Substitutions in a nanobody against nicotinamidase

The target is nicotinamidase from Actinomycetota: MAGALIVVDLQNDFTPGEPGGALAVPDGHAIVSRVNELARSERFELVVATRDWHPPDHSQFDEQGGSWPVHCVQATEGAELHPDLDRHVIDVILDKGQHSGSDGYSAFEDTSLAETLRARGVNSVTVVGLATDVCVLNTGRDALREGFHVTVDREGTRGIDLEAGDSERALQELRGLGATIT

The starting nanobody, numbered sequentially rather than by an antibody scheme: EVQLLESGGGEVQPGGSLRLSCAASGFTFSDSIMSWYRQAPGKQREWVSTITPSGSTYYAESVKGRFTISRDNAKNTLYLQMSSLRAEDTAVYYCAKGEAPDIIFKNPDLIGYWGQGTLVTVKP

Folding the sequences together gives this model.
Amino acid sequence: MAGALIVVDLQNDFTPGEPGGALAVPDGHAIVSRVNELARSERFELVVATRDWHPPDHSQFDEQGGSWPVHCVQATEGAELHPDLDRHVIDVILDKGQHSGSDGYSAFEDTSLAETLRARGVNSVTVVGLATDVCVLNTGRDALREGFHVTVDREGTRGIDLEAGDSERALQELRGLGATIT
Amino acid sequence: EVQLLESGGGEVQPGGSLRLSCAASGFTFSDSIMSWYRQAPGKQREWVSTITPSGSTYYAESVKGRFTISRDNAKNTLYLQMSSLRAEDTAVYYCAKGEAPDIIFKNPDLIGYWGQGTLVTVKP
Repeated sequence: MAGALIVVDLQNDFTPGEPGGALAVPDGHAIVSRVNELARSERFELVVATRDWHPPDHSQFDEQGGSWPVHCVQATEGAELHPDLDRHVIDVILDKGQHSGSDGYSAFEDTSLAETLRARGVNSVTVVGLATDVCVLNTGRDALREGFHVTVDREGTRGIDLEAGDSERALQELRGLGATIT
Repeated sequence: EVQLLESGGGEVQPGGSLRLSCAASGFTFSDSIMSWYRQAPGKQREWVSTITPSGSTYYAESVKGRFTISRDNAKNTLYLQMSSLRAEDTAVYYCAKGEAPDIIFKNPDLIGYWGQGTLVTVKP
């Protein structure tokens, strides 16, 4: 059966570097080699790269009363995919969180992703990217609710860990909901 | 019936400019994601640029800063303004309609609706 790889939010603002991203995930850049390995493997019918793609006044930003620093603003360098992500193997770019009514924590939130995957005969997804305990977690939850078989590749994710252990709790939650953690 | 008809191709000197148009009919243009692709002789068709119904624009790295995609929903027309043209820009350029408004298809195998193409030649 055909599967898809979903690369969640591997963007400049979510990775450490010089300069570091506005909402850098600890060690987030370390996933790039594993993500490229999976994307190049030819195991997947479809490789999807998602991007947080927020208006500059998005309601989730702290300047607007929300919880997050300004990040991944539309058409800025911070919103670009990480330069070391192999663009040649990406079939689809999906932008999310594009309006204040949508936070974009999940690749399925207010997007055509589920419909697009089903139209291609995809019934399983492998989820990688940033952050384990936020967008990876929410994408995995929604993929399970949409009826997909879900695998999360542990080497291909990194979490924020605002509370110690958040990433591991996120992976265990997904496992408890029926995902395979590899 | 979805119809996409490209025009505006031709020969141009390096560093020159061209504006491509794509006249669209048979669907609700204003609700559709629209893209340009190109195919150089002997190469696979590659993604160039996409514009969403809301007007958000996306570009392949090789054309970023040189090409501008736009749309006129009142005229059902997609445009590509090309500037600073180079020899490697020589290709047949295709207009493409996406199936979903928020999904940018980079893989041409995922596109179901294509125009006939218009040839752009950048002279050596």

All structures and effects on binding here are computed, so they are plausible guesses and not measurements.

In round 1, if the binder takes on I104W, its engagement with the target is predicted to be impaired. Ile104, in the binder's CDR3, pairs its backbone with target strand residue Ile93 and rests against it. With tryptophan the binder cannot be placed reliably, perhaps because the large ring disturbs this pairing.

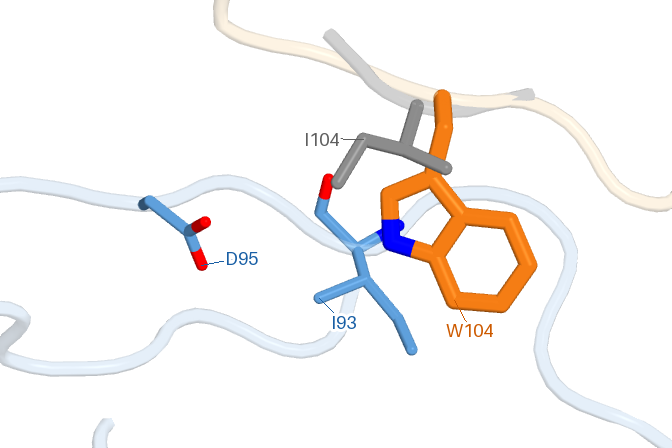
I104W beside target Ile93 and Asp95, with the old side chain gray, the new one orange and target residues blue. These views use one predicted model apiece and draw its polar contacts as dashes; the text goes by what most predictions agree on, which may be fewer bonds.

Round 2 makes the substitution A100L in CDR3, and the predicted outcome is essentially no change. Alanine only grazes target Ser112, while leucine lies against target Ser112 and Glu115, and binder Ile103 also reaches that serine. Extra contact here seems to add little, and the starting design remains the running best.

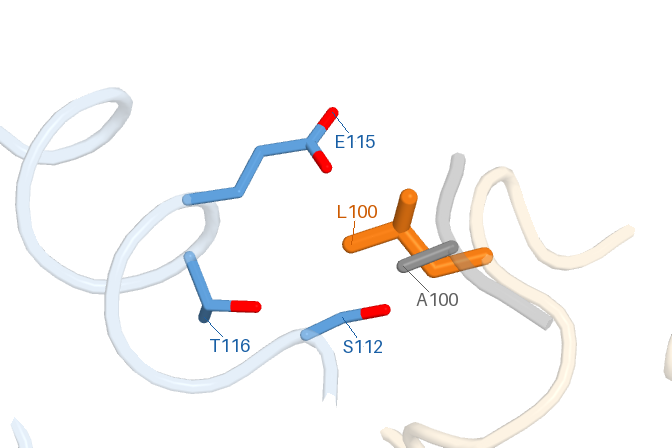
A100L with target Ser112, Glu115 and Thr116.

In round 3, I104E is predicted to be unfavorable for binding. Isoleucine offers target Ile93 a hydrophobic partner, a role that charged glutamate probably fills poorly. The variant has no dependable modelled position.

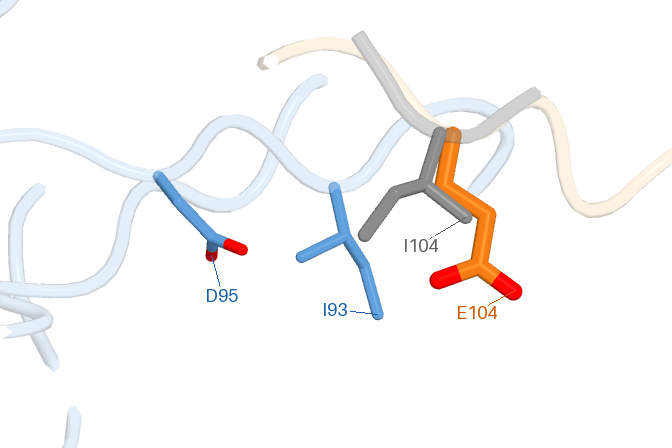
I104E near target Ile93 and Asp95.

When round 4 puts Y58E/D102R into the binder, predicted affinity falls. Tyr58 in CDR2 lies against target Arg51 and hydrogen-bonds to target Asp95. Asp102 in CDR3 touches target Leu94 and Thr111 and hydrogen-bonds to the backbone and side chain of target Ser112. Glutamate could repel the target's aspartate, and arginine cannot accept hydrogen bonds as aspartate does, but the new placement is uncertain and neither substitution can be blamed alone.

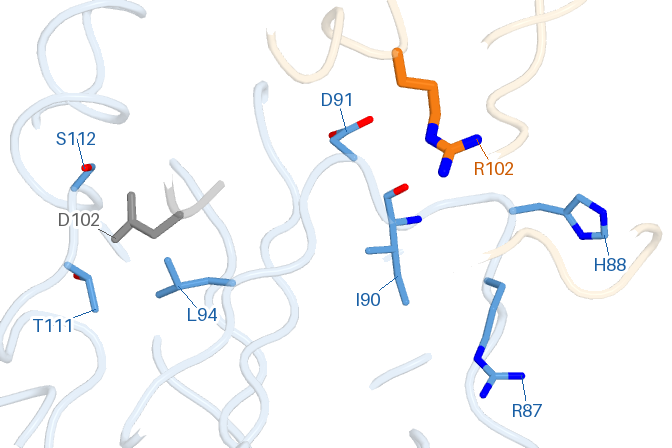
D102R laid onto the earlier design's pose, with target residues including Asp91, Leu94, Thr111 and Ser112.

In round 5, the binder with I104F is predicted to underperform the running best. No trustworthy complex emerges to show whether the pairing with target Ile93 survives. Phenylalanine is nonpolar like isoleucine, so hydrophobicity alone appears insufficient.

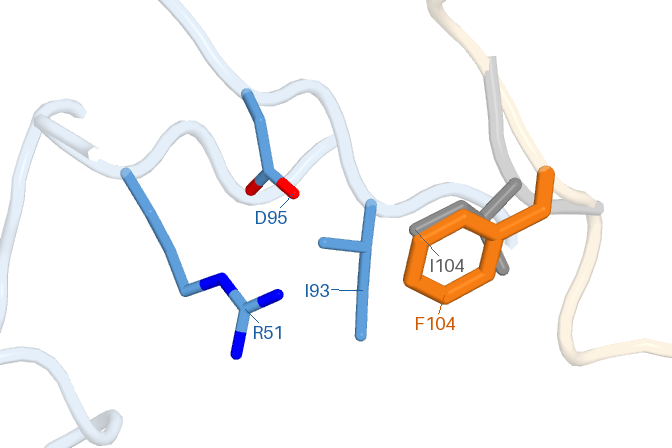
I104F with target Arg51, Ile93 and Asp95.

Round 6 sets I104Y against the target, and the prediction is unfavorable. Again the isoleucine contact with target Ile93 gives way to an unresolved arrangement. A compact side chain branched at the beta carbon, a shape that favors extended backbone, may suit this strand better than a ring.

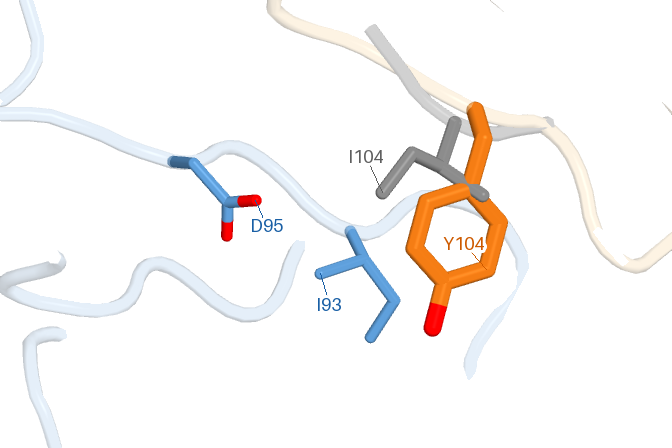
I104Y beside target Ile93 and Asp95.

In round 7, if the binder takes on A100S/F105P, its engagement is expected to be enhanced, and this becomes the running best. Ser100 brushes target Ser112, as alanine does, and also target Thr116. Phe105 in CDR3 lies against target Val92 and Thr116, whereas proline only skims target Asp91. These contacts do not explain the gain. Proline may steady the loop, but neither substitution is tested alone.

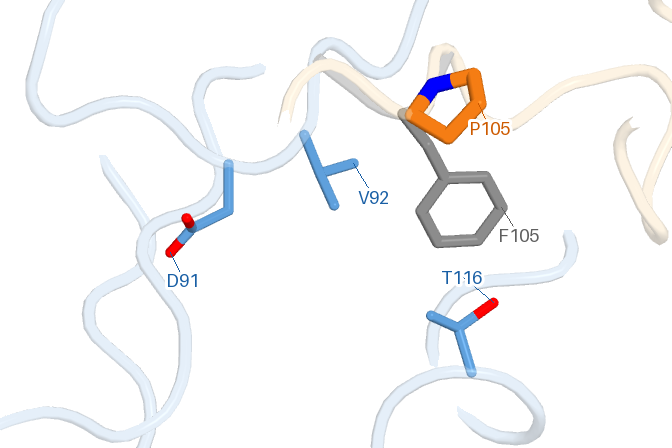
F105P with target Asp91, Val92 and Thr116.

Round 8 makes the substitution K106I in CDR3, and the predicted outcome is a large improvement. Lysine hydrogen-bonds to the backbone of target Arg87, pairs its own backbone with target Asp91, and touches target Asp91 and Ile93. Isoleucine gives up the arginine bond, keeps the rest and adds target Val92. A branched hydrophobic side chain probably fits this nonpolar stretch better than a long charged one. K106I joins A100S/F105P in the running best.

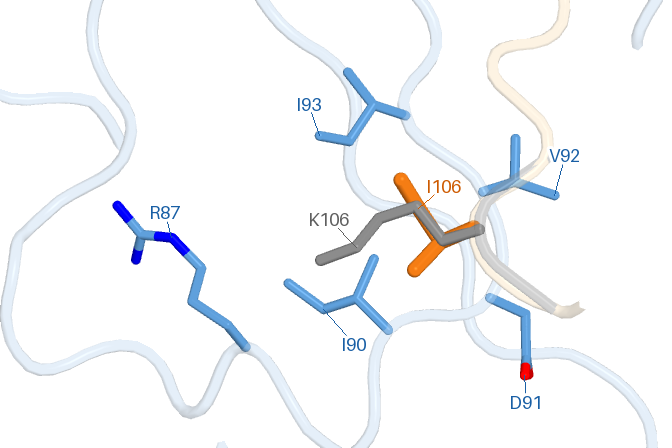
K106I among target Arg87, Ile90, Asp91, Val92 and Ile93.

In round 9, I104M is predicted to be strongly unfavorable for binding. Methionine keeps both the backbone pairing and the contact with target Ile93. Binder Tyr58 even gains target Trp53, and binder Ile103 gains target Leu94 and Leu113. The contacts leave the loss unexplained, though flexible methionine may support an extended backbone less well.

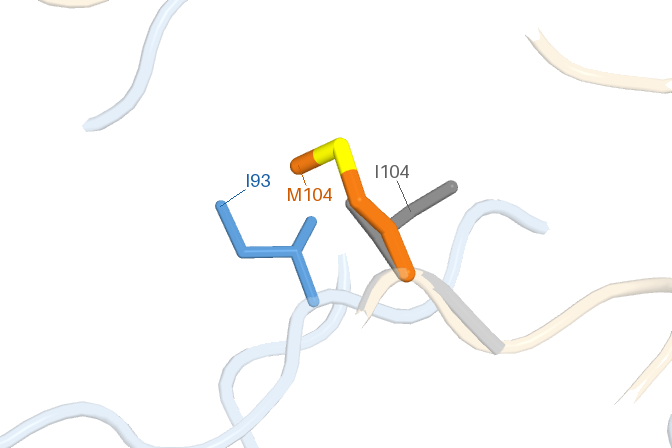
I104M beside target Ile93.

When round 10 puts D102S/I104L into the binder, predicted affinity falls sharply, and no reliable placement is found. Serine may be too short to reproduce aspartate's hydrogen bonds with target Ser112, while leucine removes the beta branch next to target Ile93. Either could be responsible.

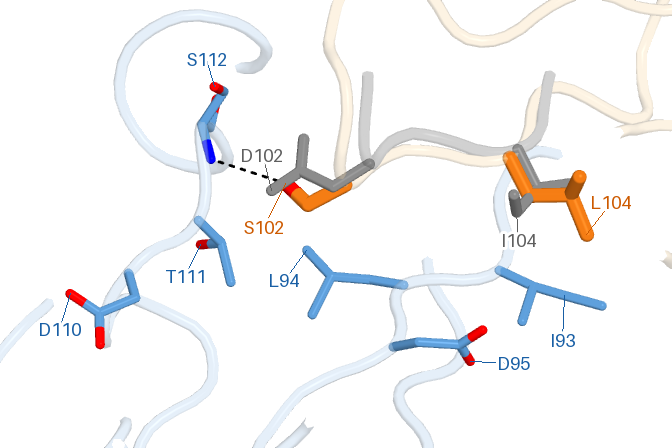
D102S/I104L with target residues including Ile93, Leu94, Thr111 and Ser112.

In round 11, the binder with L110W is predicted to underperform the running best by a wide margin. Leu110 in CDR3 leans on target Arg120. Tryptophan keeps that contact, bonds to the arginine through its own backbone and spreads onto target Leu46, Asp91 and Val92. Binder Ser100 gains a hydrogen bond to target Thr116, while binder Ile103 trades target Ser112 for Leu94. The added contacts do not account for the decline, but the bulky ring may push the loop out of its preferred fit.

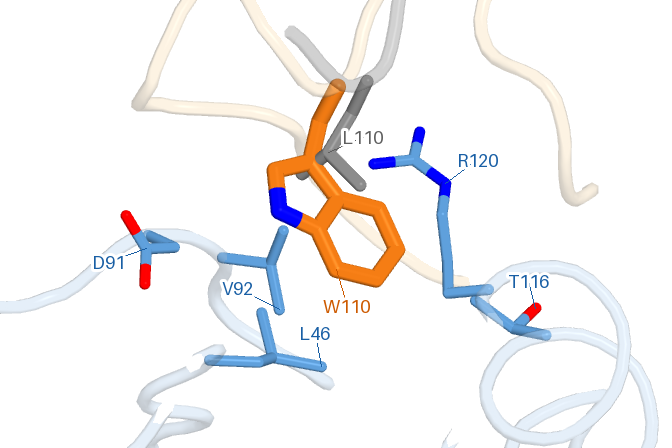
L110W among target Leu46, Asp91, Val92, Thr116 and Arg120.

Round 12 sets S56Y/D102H against the target, and the prediction is strongly unfavorable. Ser56 in CDR2 hardly reaches target Trp53, whereas tyrosine covers target Trp53, Gln74 and Ala75 and hydrogen-bonds to the glutamine. Binder His102 still touches target Thr111, but swaps aspartate's bonds with target Ser112 for a bond to the backbone of target Asp110. Binder Ile103 leaves target Ser112 and Thr116 for Leu94. Losing hold of the target helix plausibly outweighs the CDR2 gains, although the effects are not separated.

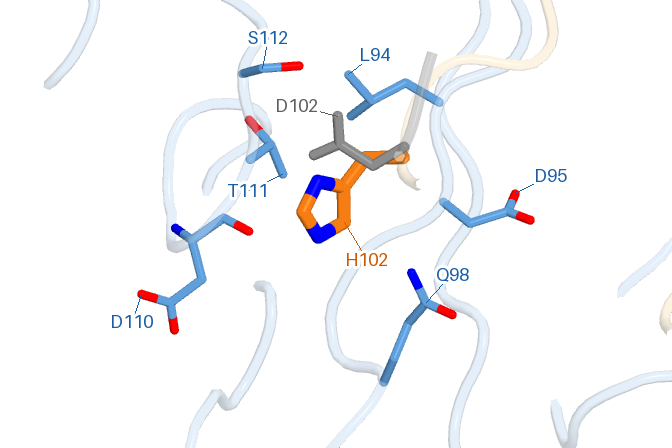
D102H with target residues including Asp110, Thr111 and Ser112.

In round 13, if the binder takes on I103V/I104S, its engagement is expected to be greatly impaired. Ile103 in CDR3 bridges target Val92 on the strand and target Ser112 and Thr116 on the helix, but valine reaches only the strand. Binder Ser104 keeps the backbone pairing with target Ile93 but no longer nestles against it. Both substitutions remove nonpolar surface, and a new backbone bond from binder Asp102 to target Asp95 apparently cannot compensate.

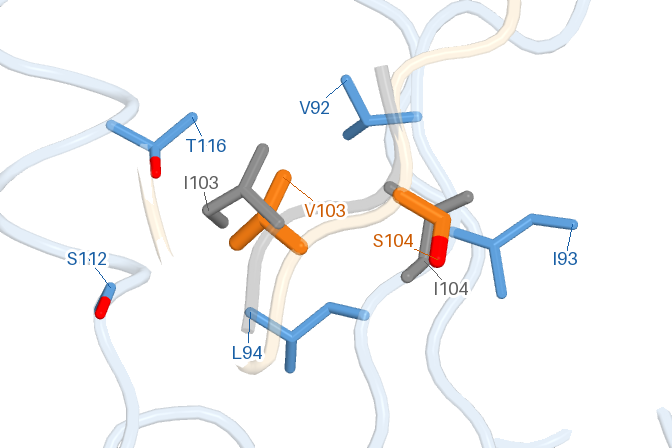
I103V/I104S with target Val92, Ile93, Leu94, Ser112 and Thr116.

Round 14 makes the substitutions S100K/I103T, and the predicted outcome is a steep decline. Lysine replaces serine's light touch with fuller contact on target Ser112 and Glu115. Threonine keeps target Val92 and hydrogen-bonds to target Ser112, but lacks isoleucine's close fit against the helix. That loss echoes round 13 and may be the cause, though lysine could contribute.

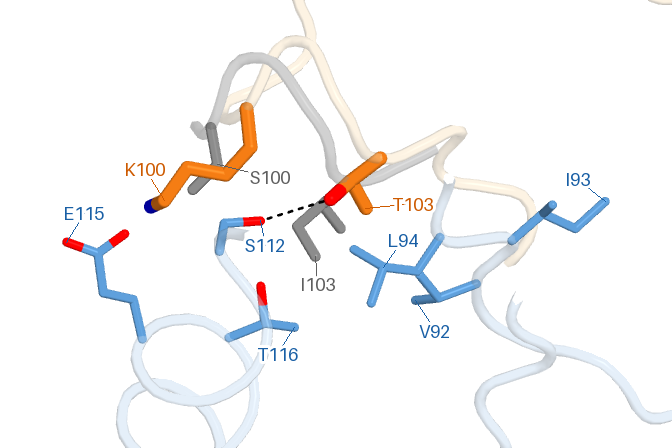
S100K/I103T with target residues including Val92, Ser112, Glu115 and Thr116.

In round 15, I106F/L110K is predicted to be highly unfavorable for binding, and the complex is too uncertain to read contacts from. Phenylalanine may be too bulky for isoleucine's place along target Asp91, Val92 and Ile93. Lysine could be repelled by target Arg120, where leucine rests. Their separate effects are unknown.

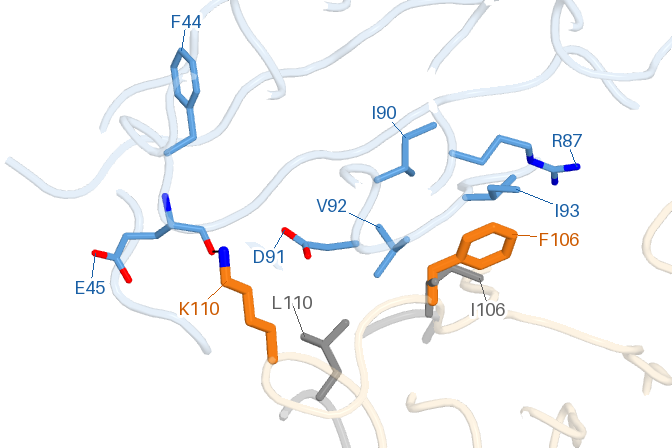
I106F/L110K with target residues including Phe44, Glu45, Asp91, Val92 and Ile93.

When round 16 puts Y58W/D109G into the binder, predicted affinity drops steeply. Tryptophan exchanges tyrosine's hydrogen bond to target Asp95 for contact with target Arg51, Leu81 and Ile93. Asp109 in CDR3 bonds through its backbone to target Arg120, which glycine scarcely meets, perhaps because it loosens the loop. Binder Ser56 gains a bond to target Trp53, and binder Ile103 again trades target Ser112 for Leu94. Either lost hydrogen bond could underlie the decline.

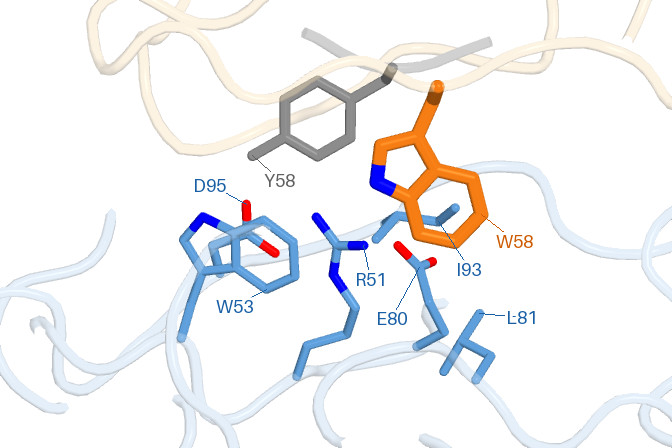
Y58W among target Arg51, Trp53, Glu80, Leu81, Ile93 and Asp95.

The best design overall carries A100S/F105P/K106I and is predicted, with a confidently modelled interface, to bind far better than the start: EVQLLESGGGEVQPGGSLRLSCAASGFTFSDSIMSWYRQAPGKQREWVSTITPSGSTYYAESVKGRFTISRDNAKNTLYLQMSSLRAEDTAVYYCAKGESPDIIPINPDLIGYWGQGTLVTVKP

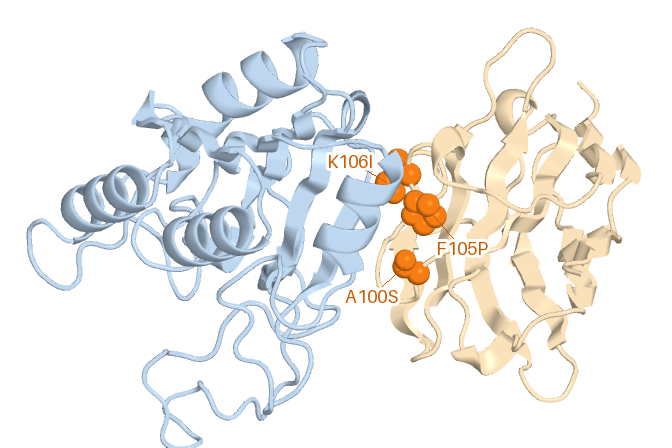
The final complex, with the target pale blue, the binder pale orange and side chains that differ from the start as orange spheres.

The predictions favor a CDR3 that pairs its backbone with target Asp91 and Ile93 through binder Ile104, Ile106 and Asn107. Compact, beta-branched hydrophobic side chains are preferred at binder positions 103, 104 and 106, with Ile103 long enough to reach the target helix. Around this core, the favored design keeps hydrogen bonds from binder Asp102 to target Ser112, binder Tyr58 to target Asp95, binder Asn107 to target Asp91, and the backbone of binder Asp109 to target Arg120, against which binder Leu110 rests. Binder Ser100 and Pro105 are favored as a pair despite making little contact.

The predictions argue against aromatic, acidic or flexible replacements for binder Ile104, and against tryptophan at binder position 110. Less directly, the paired substitutions argue against shortening binder Ile103 or replacing binder Asp102 or Tyr58. A larger side chain that merely touches more of this target brings no predicted gain in these rounds.